The target is a DUF3892 domain-containing protein from an Opitutae bacterium.

Target sequence: MVRKINNEYYLNRAEAVSYILQAYHAKWCFARWSRDEVAFSYEDKGGERKRFLVPAYKTKSSKNVRVRKFDLDHFFSNED

Starting binder sequence: SSEEEEDERFYIKYANKFIKQHRDLIAKKAKKSRSYIEMDIEDSKYVIKEIKDKKAKKDLKKALNEYIAWVKKNQ

Predicted starting complex, target first:
């Protein structure tokens, strides 16, 4: 599920969406998952719909990519 | 696999949410930004392609078609 590599957390789709909902209090969140990058759509506390991209990190399988918790935290630090 | 099951639950949850959200927008005749509308359409098309549940896929397709028609009339 969650992978920790070099003190960096790597999340699958469900984990990343749950993290955005819980840690950043999004009212709604969805992810389009692809090999090269992941696009998140979310509704912030104010009801505004927003979208951002983060790098995808490939595993041994091309279908099994992860996102870094750091990249999510970085985006949301700039939103606040 | 359990990851596929998690993804499918996510797609079903998205579909149910979109259907409800779409009806609320129509009822309120709310105006939405072009980027908001484009995100809805892109995300819905992605889910339609990936979702395996035949009923949810059919319902989402119907809702998306209604949403697009509504956008053409009201945006």
């Amino acid at each position: 599920m969650v992978r920790k590599i070099n003190n960096e957390y790597y999340l699958n789709r469900a984990e990343a969406v749950s993290y955005i909902l819980q840690a950043y209090h999004a009212k709604w969140c969805f992810a389009r998952w692809s090999r090269d990058e992941v696009a998140f759509s979310y509704e912030d506390k104010g009801g505004e719909r927003k979208r951002f991209l983060v790098p995808a990190y490939k595993t041994k399988s091309s279908k099994n990519v992860r996102v870094r918790k750091f990249d999510l935290d970085h985006f949301f630090s700039n939103e606040d | 696999s359990s990851e596929e099951e998690e993804d499918e639950r996510f797609y079903i949850k998205y579909a149910n949410k979109f259907i409800k959200q779409h009806r609320d927008l129509i009822a309120k005749k709310a105006k939405k930004s072009r980027s908001y509308i484009e995100m809805d359409i892109e995300d819905s098309k992605y889910v339609i392609k990936e979702i395996k549940d035949k009923k949810a896929k059919k319902d989402l397709k119907k809702a998306l078609n209604e949403y697009i028609a509504w956008v053409k009339k009201n945006q």

Every structure here, and every gain, loss or tie in binding, is computed rather than measured.

Changing the binder's E to M at position 3 and Y to F at position 11 is worth a look, because it impairs predicted binding. In the starting design, our first baseline, both residues sit on helix 1. E3 forms a salt bridge with target R66, while Y11 rests against target R13 and hydrogen-bonds to it. The new design cannot be placed reliably. Losing polar groups is a plausible cause, but this design cannot separate the two changes.

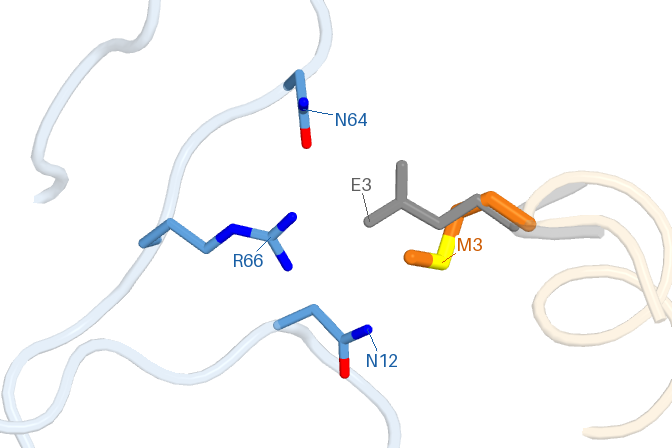
E to M at position 3, overlaid on the baseline pose, with the old side chain gray, the new one orange and target N12, N64 and R66 blue. Here and below, any dashes link polar atoms that lie close in one sampled model; the text counts only contacts that most of the models share.

We try F to L at position 10 with E to A at position 42; binding holds steady, per the model. L10 keeps target R13 and trades V17 for A14. On helix 2, A42 gives up salt bridges to target R32 and R51. New contacts elsewhere, including binder F18 against target W28, may compensate. Neither change is kept.

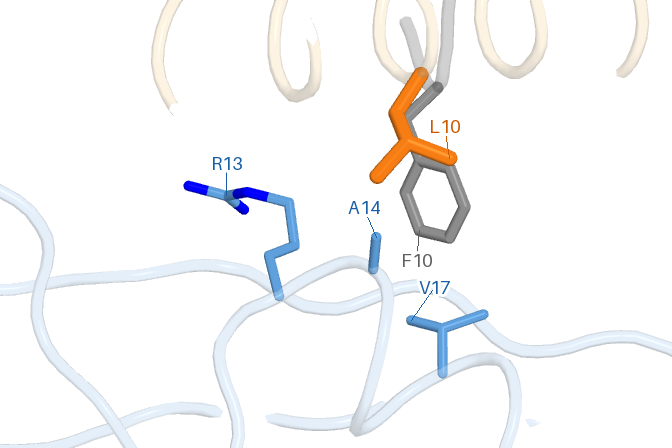
F to L at position 10, with target R13, A14 and V17.

Changing Y to N at position 11 and D to A at position 43 renders the binder neither more nor less potent in the prediction. N11 still hydrogen-bonds to target R13. A43 loses polar links to target R32 and S41 but lies against W28 and F30, so nonpolar contact may offset the loss. The baseline stays.

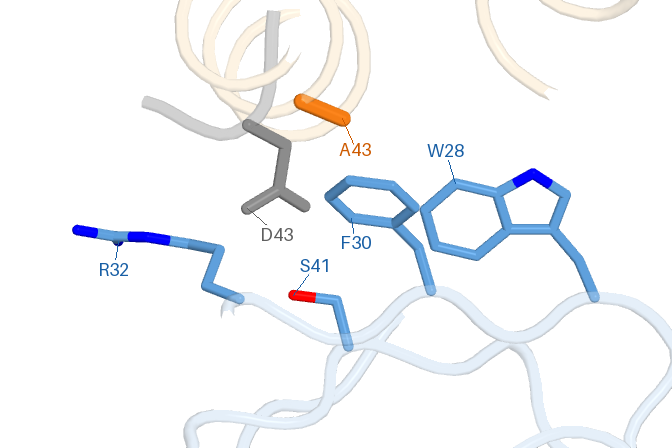
D to A at position 43, with target W28, F30, R32 and S41.

With D to G at position 7 in place, the binder is predicted to underperform the baseline. D7 forms a salt bridge with target R13, which glycine cannot do. No dependable pose emerges, so blaming the missing charge is an inference.

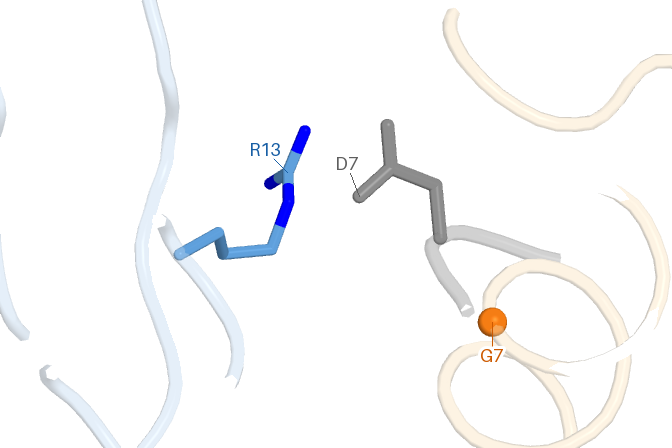
D to G at position 7, overlaid on the baseline pose beside target R13.

If we introduce M to Q at position 39, we see steady predicted binding. M39 lies along target R49, K50 and R51. Glutamine keeps contact with R49 and hydrogen-bonds to it, to target S41 and to the K50 backbone. Exchanging some packing for polar bonds appears to be an even trade, and M39 stays.

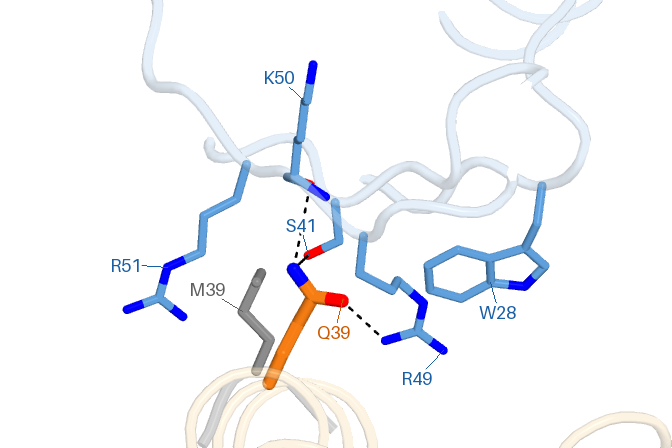
M to Q at position 39, with target S41, R49, K50 and R51.

D to M at position 7 deserves a look, because it weakens computed binding. The pose is uncertain, but methionine cannot replace the salt bridge to target R13. Since it suits a helix much better than glycine and still loses, the lost charge is the likelier explanation for both results.

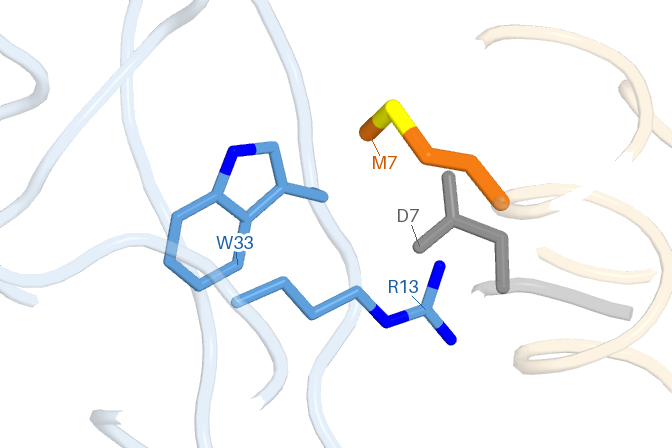
D to M at position 7, with target R13 and W33.

We try D to S at position 43 with Y to F at position 46; binding drops, per the model. In the baseline, D43 pairs with target R32, and Y46 hydrogen-bonds to the backbone of target W33. The changes remove the charge and the tyrosine hydroxyl, and leave no trustworthy pose. Alanine is tolerated at 43 in another pairing, which casts suspicion on position 46 without isolating it.

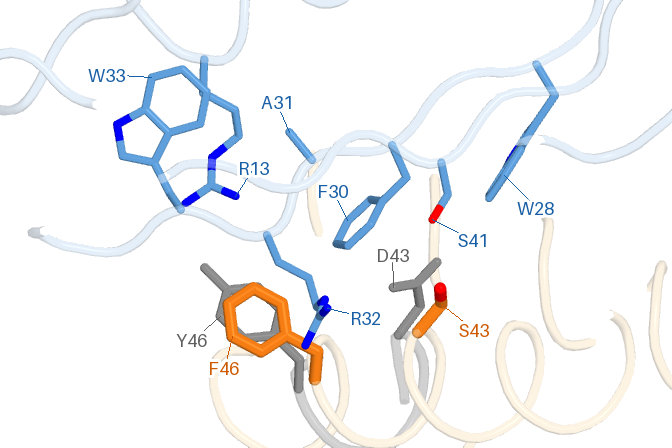
D to S at position 43 and Y to F at position 46, overlaid on the baseline pose near target F30, R32, W33 and S41.

E to L at position 3 renders the binder less potent in the prediction. Leucine cannot form the salt bridge to target R66, and the binder's placement becomes unclear. Position 3 changes alone here, suggesting that the glutamate itself matters.

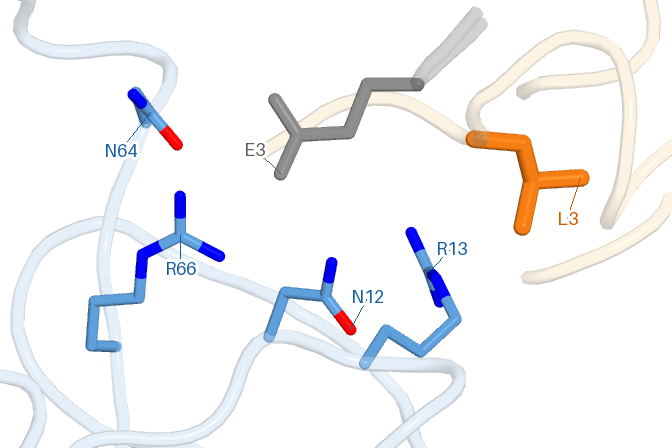
E to L at position 3, overlaid on the baseline pose near target N64 and R66.

With E to I at position 6 in place, modelled binding falls below the baseline. E6, on helix 1, only grazes target N12 and A14, and the new design has no reliable pose. The contacts do not explain this loss.

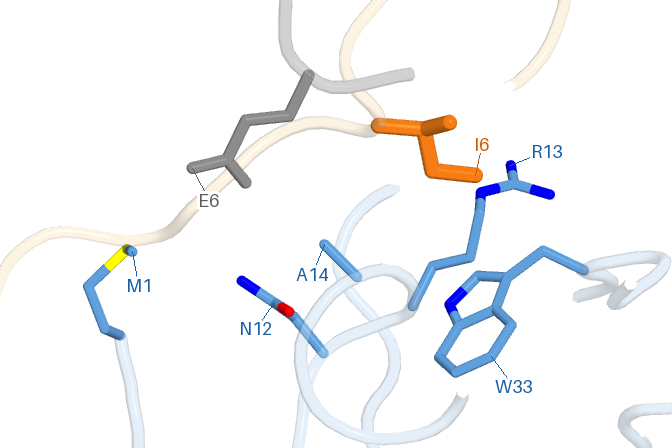
E to I at position 6, overlaid on the baseline pose near target N12, R13 and A14.

If we introduce K to R at position 17, we see tighter predicted binding. Both side chains reach from helix 1 to target W28. Arginine's flat, charged end may fit the tryptophan ring better, even though binder Y14 loses its own contact with that residue. This design becomes the baseline.

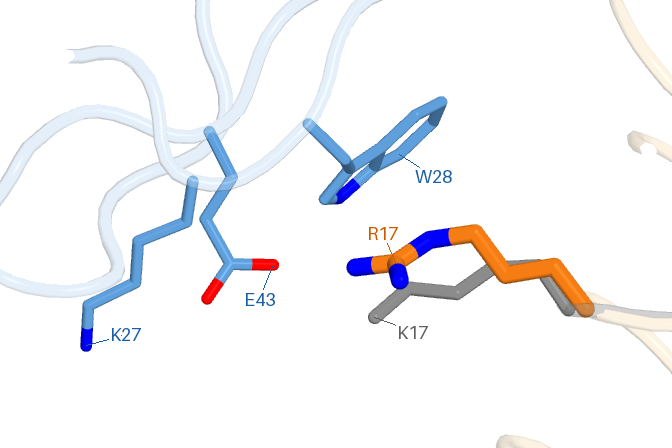
K to R at position 17, with target K27, W28 and E43.

M to Y at position 39 is worth examining, because it doesn't move predicted binding. Tyrosine covers the same stretch of target, R49 through R51, and adds a backbone hydrogen bond with R49. There seems to be room for a ring but no reward for it, so the baseline stands.

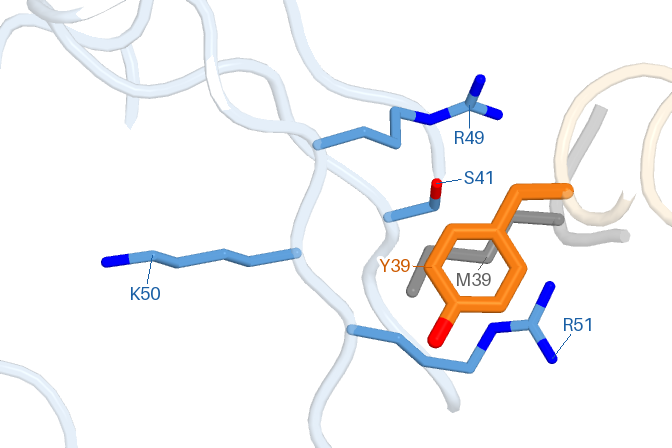
M to Y at position 39, with target R49, K50 and R51.

We try M to I at position 39 with D to L at position 40; binding rises, per the model. I39 preserves the packing along target R49 to R51, while L40 gives up a salt bridge to R49 and hardly reaches it. Binder S33 gains a hydrogen bond to target E48, but binder D43 loses salt bridges to target R32 and R49. These contacts do not readily explain the gain, and neither change can take the credit alone. Both enter the baseline.

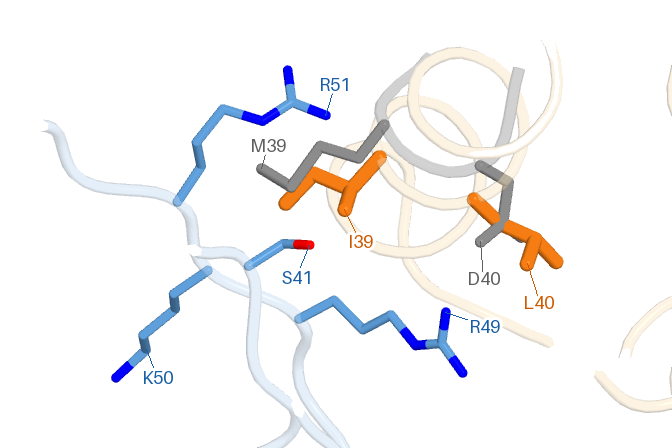
M to I at position 39 and D to L at position 40, with target S41, R49, K50 and R51.

S to Q at position 35 renders the binder more potent, by computation. On helix 2, serine hydrogen-bonds to target E48, whereas glutamine bonds to the backbone of target R49. Its longer reach probably lets the amide engage the strand itself, a less mobile partner than a side chain. We carry Q35 forward.

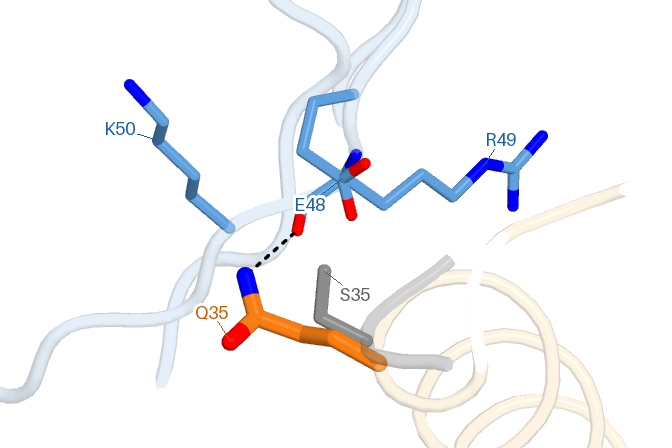
S to Q at position 35, with target E48, R49 and K50.

With R to N at position 17 and Y to D at position 46 in place, the binder is predicted to fall far short of the baseline. The shorter N17 scarcely meets target W28. D46 forms salt bridges with target R32 and R51 but loses F30 and the W33 backbone. The new charge pairs apparently cannot repay the lost contacts, though either change could dominate.

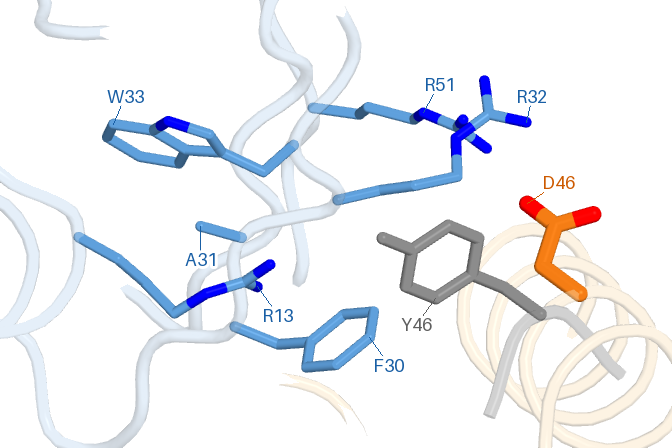
Y to D at position 46, with target F30, R32, W33 and R51.

If we introduce F to Y at position 10, we see much tighter predicted binding. The ring stays against target R13 and F30, leaves V17, and gains a hydrogen bond to the A31 backbone, presumably through its new hydroxyl. Binder Y14 also bonds to the target C29 backbone, and binder F18 meets target W28. Anchoring helix 1 to this strand seems to outweigh binder Y11 losing hold of target R13. This is the new baseline.

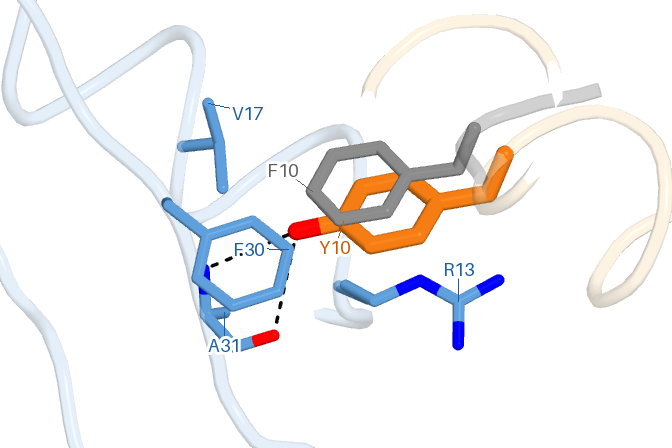
F to Y at position 10, with target R13, V17, F30 and A31.

E to A at position 3 merits a look, because it sharply impairs modelled binding. In this baseline E3 hydrogen-bonds to target S61, while alanine finds no lasting partner. Binder Y14 also loses target C29, and binder F18 loses target W28, suggesting that E3 helps seat the whole helix. We keep E3.

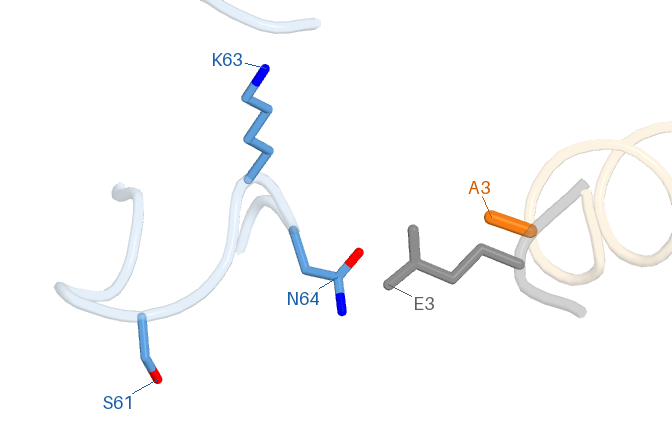
E to A at position 3, with target S61, K63 and N64.

We try Q to Y at position 35; binding drops steeply, per the model. The hydrogen bond to the target R49 backbone disappears, and tyrosine merely brushes target E48 through R51. The rigid ring probably cannot put a donor where the amide does.

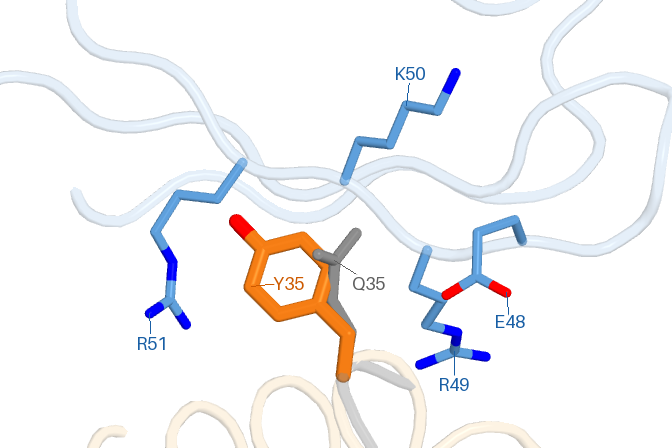
Q to Y at position 35, with target E48, R49, K50 and R51.

Q to E at position 35 renders the binder far less potent in the prediction. Glutamate has nearly glutamine's shape, yet loses the bond to the target R49 backbone, plausibly because its side chain cannot donate a hydrogen bond. Binder R17 and Q21 also leave target W28, and a new salt bridge from binder E42 to target R32 does not rescue the design. Q35 stays.

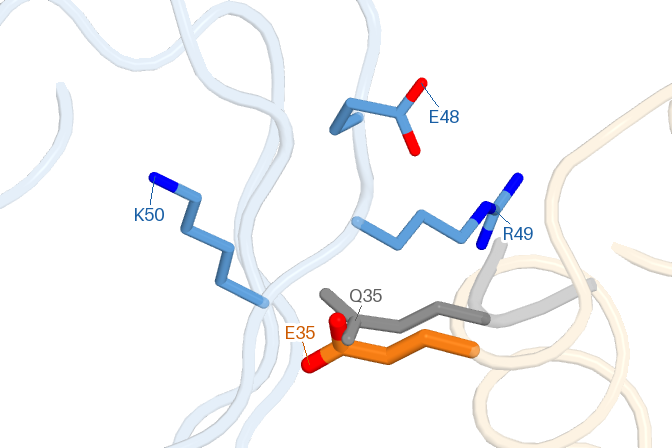
Q to E at position 35, with target E48, R49 and K50.

The best design combines F to Y at position 10, K to R at position 17, S to Q at position 35, M to I at position 39 and D to L at position 40. It is predicted to bind far better than the start, with a confidently modelled interface.

Final binder sequence: SSEEEEDERYYIKYANRFIKQHRDLIAKKAKKSRQYIEILIEDSKYVIKEIKDKKAKKDLKKALNEYIAWVKKNQ

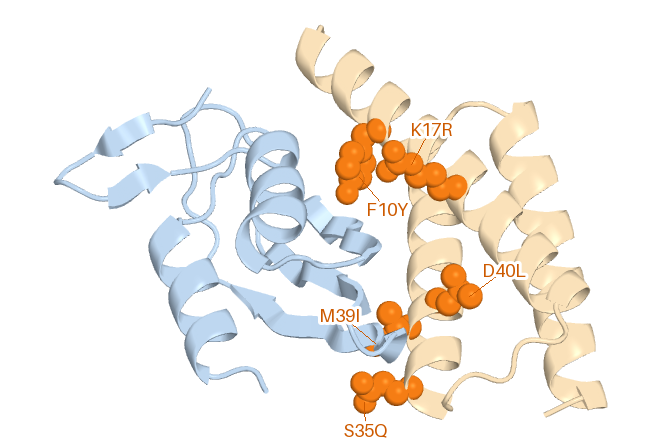
The final complex, with the target pale blue, the binder pale orange and side chains that differ from the start as orange spheres.

The predictions favor a binder that covers target W28 and F30 and hydrogen-bonds to the backbone of the target's strands. Tyrosines at binder positions 10, 14 and 46 do both jobs, reaching target A31, C29 and W33 respectively. Arginine is preferred at 17, against target W28, and glutamine at 35, for the target R49 backbone. Position 39 accepts varied side chains, with I39 and L40 favored as a pair.

The predictions also favor keeping the acidic start of helix 1: E3 near the target's S61 loop, D7 opposite target R13, and E6 for reasons that remain unclear. They argue against nonpolar replacements there, against tyrosine or glutamate at 35, and against shortening 17 and 46 together. Salt bridges from helix 2 appear more expendable than ring packing and hydrogen bonds to the target's backbone.